# Fitting a minibinder to an Hpt domain

The surface this binder covered, on an Hpt domain protein from Pirellulaceae, was built mostly from helices. Hydrophobic side chains lined its middle, and charged and polar ones lay around the edge. The binder, a 73-residue miniprotein, laid its second helix across this patch.

Target sequence: MNETQKARFSEALSRLAGDEEMLLILADIAIEDLPPMVVHLSEQLADDELTSAAATAHAMKGLLSSFETGTPTSELQALINAARSGNTSEAQALYTKTKPAIEQLLAEIETLVQNNQPS

Starting binder sequence: SEEQVREAEGVVNELEEMEKKATDDDLNSLKFLARGVVKVFEKAGIAEYAPLIKRGLELVAKLKARIAEAKKN

Computed backbone of the complex, before any changes:
């Protein structure tokens, strides 16, 4: 990882005891898994499937917590809470607000994989 | 090497201890981490890791079951 990437993910690396290889392996899993979750969450909220939406948002939060524990990952907790409370309109509004930042974090994760060929 | 296998076993031991301490809020992140560890072991191609891969996969399955149970609440 270059110095800019190490600075960006310094807390994530610290949680892994500095293991850059592990972070890159997790990044590889994330770029495969996260895009379907982003789509599923949108569909579940549109279909008023709040139990599934809460579960998907929680899975996204768990995945992204390996890379970032603050914004936007932390914003998913409010979405989870709104979905569990039965508040579709609030959950939809929170996701619309948070989704662009999740996509930006995904792009940063994709850059990790691109710039640090795992094999 | 014996040292690599000993270190790998220590990682699996730690993941198993983390699962014992995990709350419902921790389950998805721990599952994701455990999947990463299993993938590292599989890519290493070291035959002695096979029991550790099995333990890691069993841990992932246990976490999936706990996540499913937490979803009911």
């Amino acid at each position: 990882m270059n110095e800019t990437q190490k600075a960006r993910f310094s807390e994530a690396l610290s949680r892994l005891a500095g293991d850059e290889e592990m972070l890159l392996i997790l990044a590889d899993i994330a770029i495969e898994d996260l895009p379907p979750m982003v789509v599923h969450l949108s569909e579940q909220l549109a279909d008023d499937e709040l139990t599934s939406a809460a579960a998907t948002a929680h899975a996204m939060k768990g995945l992204l917590s390996s890379f970032e524990t603050g914004t936007p990952t932390s914003e998913l907790q409010a979405l989870i809470n709104a979905a569990r409370s039965g508040n579709t309109s609030e959950a939809q509004a929170l996701y619309t607000k948070t989704k662009p930042a999740i996509e930006q974090l995904l792009a940063e994760i994709e850059t990790l994989v691109q710039n640090n060929q795992p094999s | 090497s014996e040292e690599q296998v000993r270190e790998a076993e220590g990682v699996v031991n730690e993941l198993e201890e983390m699962e014992k301490k995990a709350t419902d809020d921790d389950l998805n992140s721990l599952k994701f981490l455990a999947r990463g560890v299993v993938k590292v072991f599989e890519k290493a191609g070291i035959a002695e890791y096979a029991p550790l891969i099995k333990r890691g996969l069993e841990l992932v399955a246990k976490l999936k079951a706990r996540i499913a149970e937490a979803k009911k609440n």

All structures and effects on binding described here were computed, not measured. Each variant was built on the best design so far, called the baseline, and compared with it.

## Helix 2 along the target's I29 and D33

The first variant was D25T/K39R. The binder's D25 had only grazed target H58, while its K39 had rested against target I25 and I29. In sum, the prediction was a large setback. The variant could not be placed on the target with confidence, so there were no new contacts to read and no way to apportion the loss between the mutations.

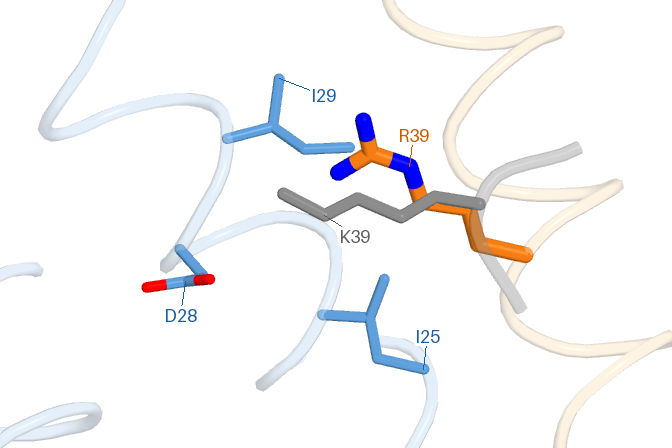
Binder mutation K39R beside target I25, D28 and I29, with the old side chain in gray, the new one in orange and the target's residues in blue. In every panel, a dashed line is a polar contact in that particular model; the description keeps to bonds found in a majority of the models.

R35N replaced the binder arginine that formed a salt bridge with target D33. It appeared highly detrimental to predicted binding. No reliable bound arrangement emerged. Asparagine is short and neutral, so it probably lacked both the reach and the charge to pair with the aspartate.

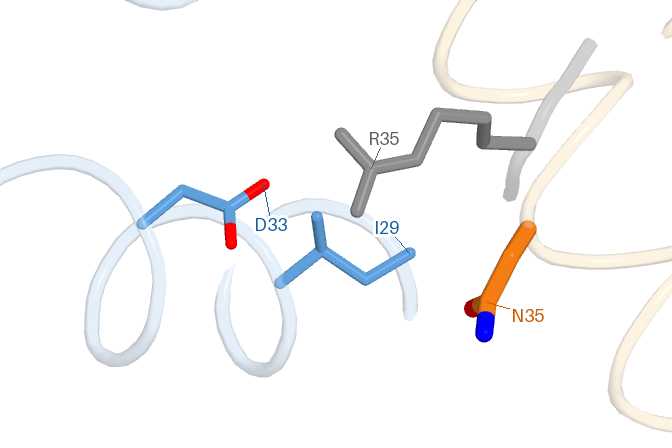
Binder mutation R35N near target I29 and D33.

L33R/R35K exchanged the same arginine for lysine and put a charge at binder L33, which had lightly brushed target L16 and L26. Modelled binding was far worse than the baseline's. K35 still bridged to target D33, and R33 skimmed target R15 and L26. The new arginine may have been uncomfortable near the positive R15, or lysine may have been a poor substitute despite its charge.

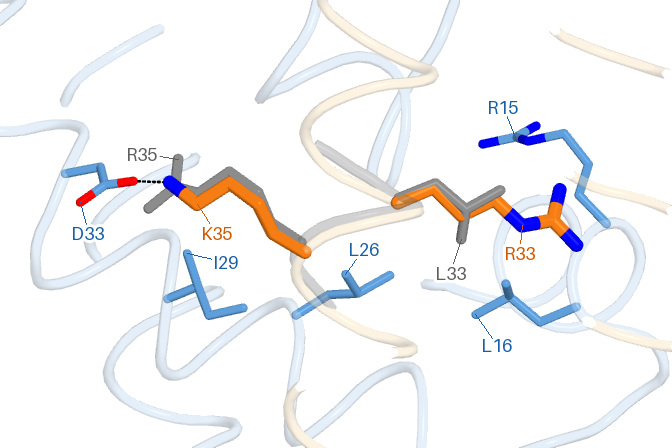
Binder mutations L33R and R35K among target R15, L16, L26, I29 and D33.

## The hydrophobic pocket and its rim

F32I altered a binder phenylalanine that sat in a pocket formed by target L26, I29, A30, L63, S66 and F67. Swapped into the baseline, it severely impaired predicted binding. The binder's position became uncertain, plausibly because isoleucine, shorter and branched near the backbone, could not fill the space of a flat ring.

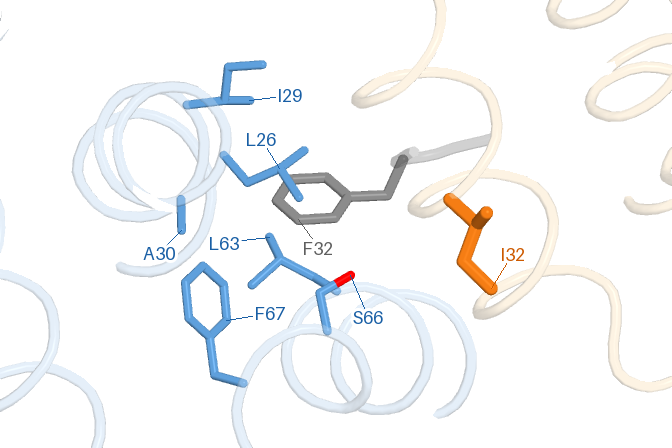
Binder mutation F32I, overlaid on the baseline's pose, with target L26, I29, A30, L63, S66 and F67.

S29A/K71A trimmed two binder residues: S29 on helix 2, which lay against target G62, and K71 on helix 3, which touched target A55. The computed verdict was an improvement, and the pair became part of the baseline.

A29 kept the contact with G62, while A71 had no lasting partner. Target H58 gained hydrogen bonds from the binder's N28 and the backbone of its D25. Alanine favors helices and suits the flat surface over a glycine, so it may have seated this stretch better, although neither mutation was tested alone.

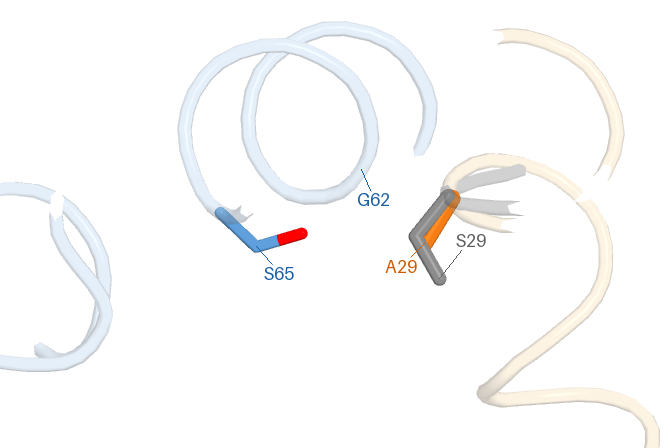
Binder mutation S29A opposite target G62 and S65.

R35W put a bulky ring at binder position 35, where the new baseline's arginine lay along target I29 and paired with target D33. The mutation looked strongly detrimental to modelled binding. The complex had no dependable geometry. As with asparagine, the missing charge was a likely cause, perhaps compounded by tryptophan's size.

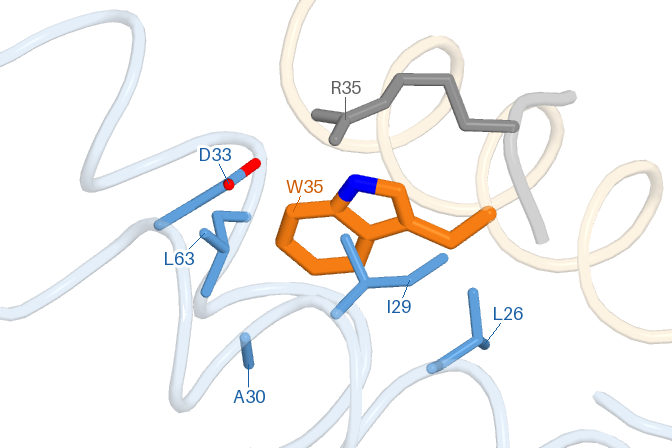
Binder mutation R35W, overlaid on the baseline's pose, with target L26, I29, A30, D33 and L63.

R35F offered a smaller ring to the same target residues, I29 and D33. Predicted binding fell far below that of the baseline. Phenylalanine kept the contact with I29 but lost the salt bridge, suggesting that hydrophobic contact alone was not enough here.

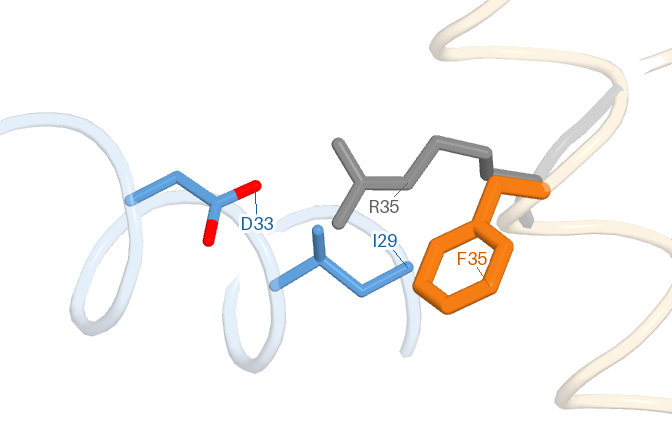
Binder mutation R35F beside target I29 and D33.

D24T/F32W changed binder D24, at the fringe of target H58, and enlarged the ring in the pocket. Together, these mutations sharply impaired computed binding. No trustworthy placement was found. Tryptophan may have been too large for the pocket, though D24T could also have contributed.

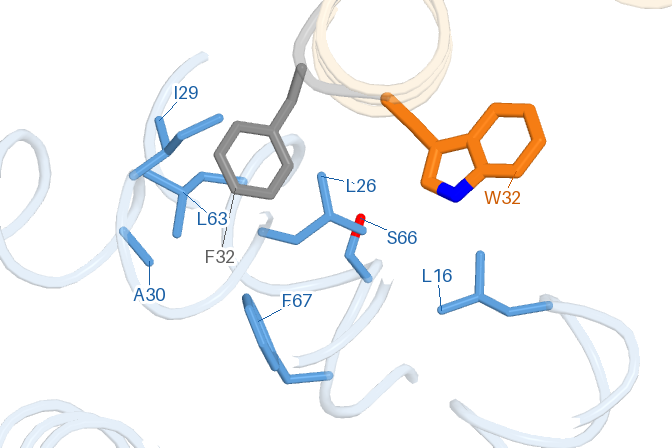
Binder mutation F32W, overlaid on the baseline's pose, with target L16, L26, I29, A30, L63, S66 and F67.

## Across the site, from target H58 to M22

N28H/V37E involved both sides of the site. Binder N28 had hydrogen-bonded to target H58 and nestled against H58 and A59, while binder V37 had touched target M22. Overall, the prediction was a neutral change, and the baseline stayed as it was.

H28 lost the hydrogen bond but still met both target residues, and E37 still lay against M22. The preserved packing may have been sufficient, or the two mutations may have offset each other.

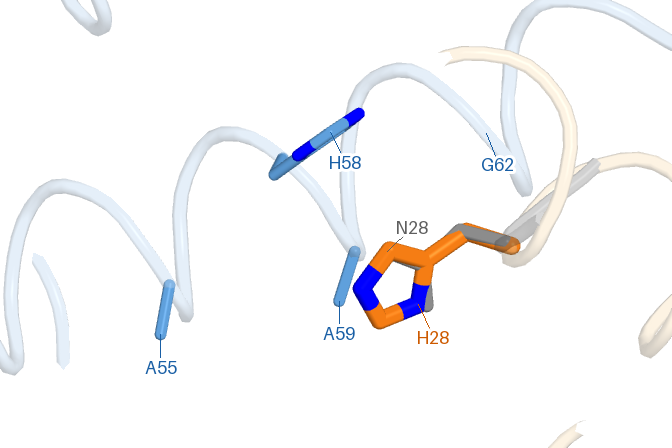
Binder mutation N28H near target A55, H58, A59 and G62.

F32W/K39I again replaced the pocket phenylalanine, this time along with binder K39, which in this baseline lay across target I25 and I29 and formed a salt bridge with target D28. The pair appeared very damaging to predicted binding. How it would sit on the target was unresolved. Both tryptophan variants were consistent with an overfilled pocket, but this one also gave up a lysine's charge and reach.

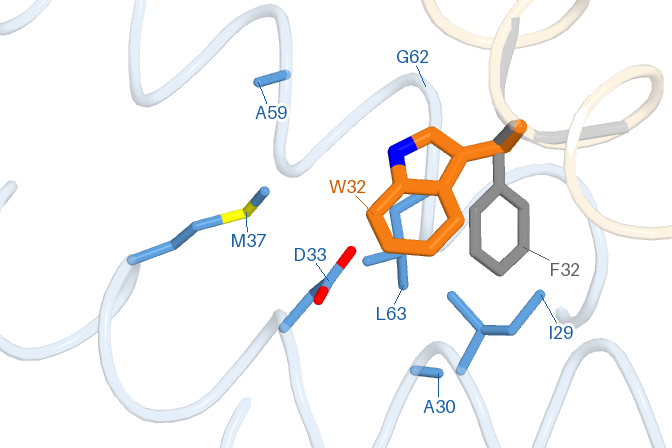
Binder mutation F32W, overlaid on the baseline's pose, with target I29, A30, D33, M37, A59, G62 and L63.

A34T changed a residue on binder helix 2 that had no persistent contact with the target. Expected binding was on par with the baseline's, and the mutation was not kept. Threonine found no partner either, probably because the position faced away from the interface.

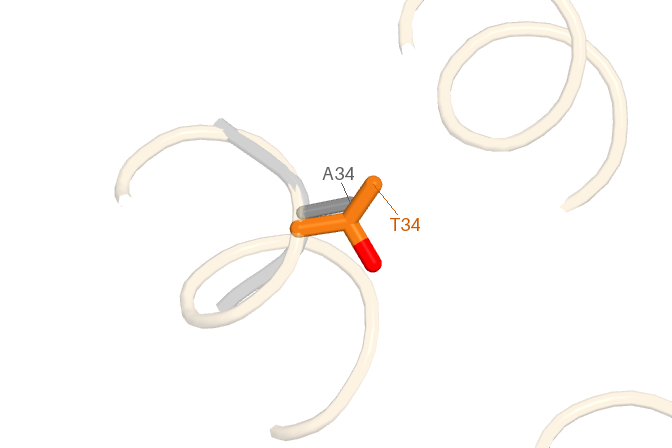
Binder mutation A34T, with no target residue near enough to draw.

N28S shortened the binder side chain that met target H58 and A59. Introduced into the baseline, it greatly weakened predicted binding. The variant had no well-defined position on the target. Since the histidine variant had lost the hydrogen bond at no apparent cost, serine's problem may have been too little bulk to maintain the packing.

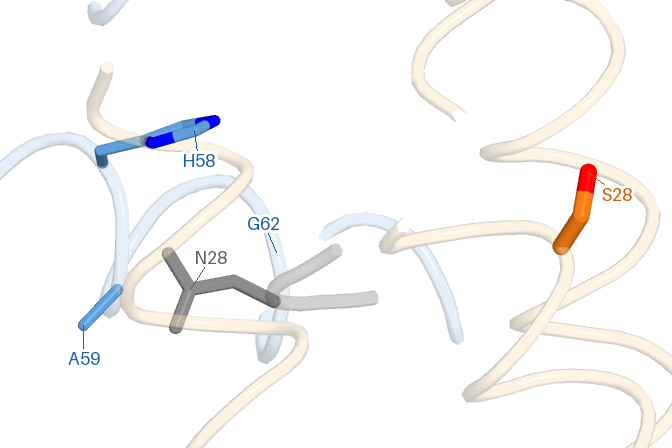
Binder mutation N28S, overlaid on the baseline's pose, with target H58, A59 and G62.

G36A/A65K added a methyl group at binder G36, which lay just within reach of target M22, I25, L26 and I29, and a lysine at binder A65, a helix 3 position with no regular target contact. The modelled result was a major setback. No convincing complex formed. Glycine may have allowed a close approach that even alanine obstructed, but an effect of A65K could not be excluded.

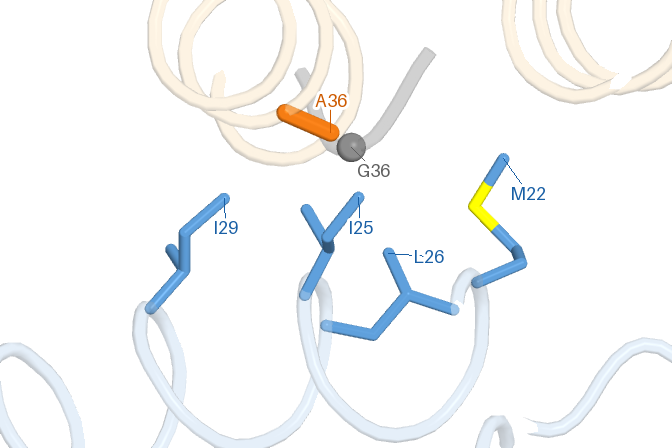
Binder mutation G36A facing target M22, I25, L26 and I29.

F32L/K62Q put leucine in place of the pocket ring and changed binder K62, which stood clear of the target on helix 3. The combination appeared highly detrimental to computed binding.

Leucine reached target L26, I29 and L63 but no longer A30, S66 or F67. The hydrogen bonds to target H58 disappeared, and binder N28 took over the contact with target G62 from binder A29. An underfilled pocket may have let the helix shift, although K62Q was not tested separately.

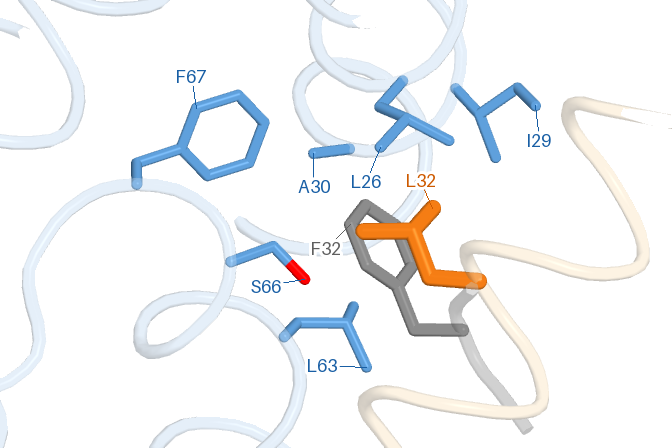
Binder mutation F32L with target L26, I29, A30, L63, S66 and F67.

## Helix 3, behind the interface

L57K/K64E changed two residues on binder helix 3, neither in sustained contact with the target. Predicted binding was better than the baseline's, and both mutations were carried forward. The new side chains also stayed off the target, so contacts did not explain the gain. An indirect effect on the binder's fold or charge distribution was possible.

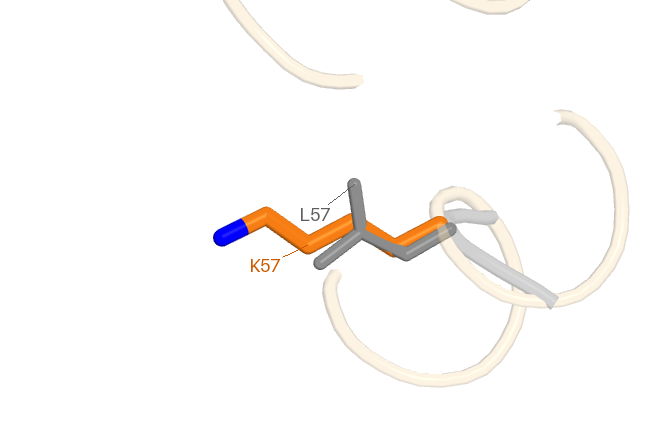
Binder mutation L57K, with no target residue close enough to show.

## The edge around target M22

V37A shrank the binder valine that leaned on target M22. Placed in the baseline, it left modelled binding essentially unaltered and was not retained. Alanine only brushed the methionine. Together with the earlier glutamate variant, this suggested that the contact mattered little.

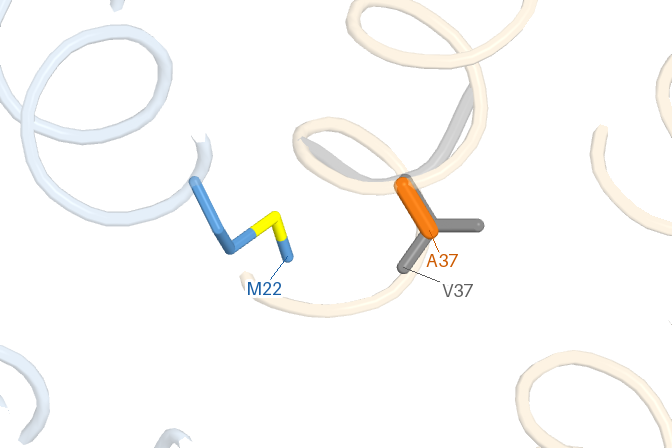
Binder mutation V37A beside target M22.

V40K lengthened a binder side chain that sat against target M22 and I25, and gave it a positive charge. The prediction was an improvement, making this variant the baseline.

Lysine kept both contacts and added a salt bridge to D19, in a target loop. Its hydrocarbon stem probably did the valine's job while its tip reached the acid. At the other end of the helix, binder D25 also gained a salt bridge with target R84.

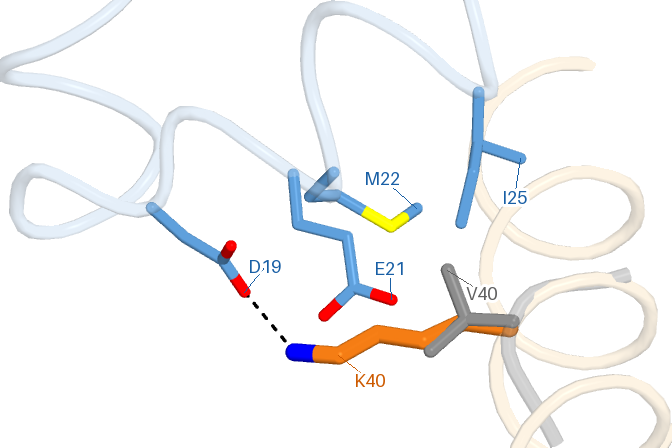
Binder mutation V40K with target D19, E21, M22 and I25.

## The whole interface

The best design combined S29A/V40K/L57K/K64E/K71A. It was predicted to bind far better than the starting design, and its interface was modelled with confidence.

Final binder sequence: SEEQVREAEGVVNELEEMEKKATDDDLNALKFLARGVVKKFEKAGIAEYAPLIKRGKELVAKLEARIAEAAKN

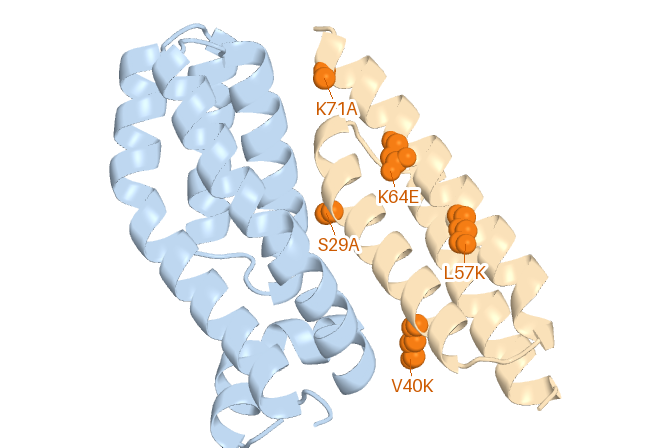
The final complex, with the target in pale blue, the binder in pale orange and the side chains that differ from the start as orange spheres.

The predictions favored a helix with a closely fitted hydrophobic center and polar contacts around it. At the center, binder position 32 called for phenylalanine, filling the pocket between the target's L26 and F67. Beside it, position 35 did best with arginine, which lay along target I29 and paired with target D33.

Toward one end of the helix, the favored binder had D25 near target H58 and R84, asparagine or possibly histidine at 28 against target H58 and A59, and a small alanine at 29 over target G62. Toward the other, it had glycine at 36 and lysines at 39 and 40, whose stems covered hydrophobic target residues while K40 reached target D19. Binder positions 34 and 37 tolerated the substitutions tried.

The predictions argued against aliphatic replacements for binder F32, uncharged residues at 35 and a side chain as short as serine at 28. Tryptophan at 32, arginine at 33, lysine at 35, added bulk at 36 and replacements for D24, D25 or K39 also looked risky, though that evidence came only from paired mutations.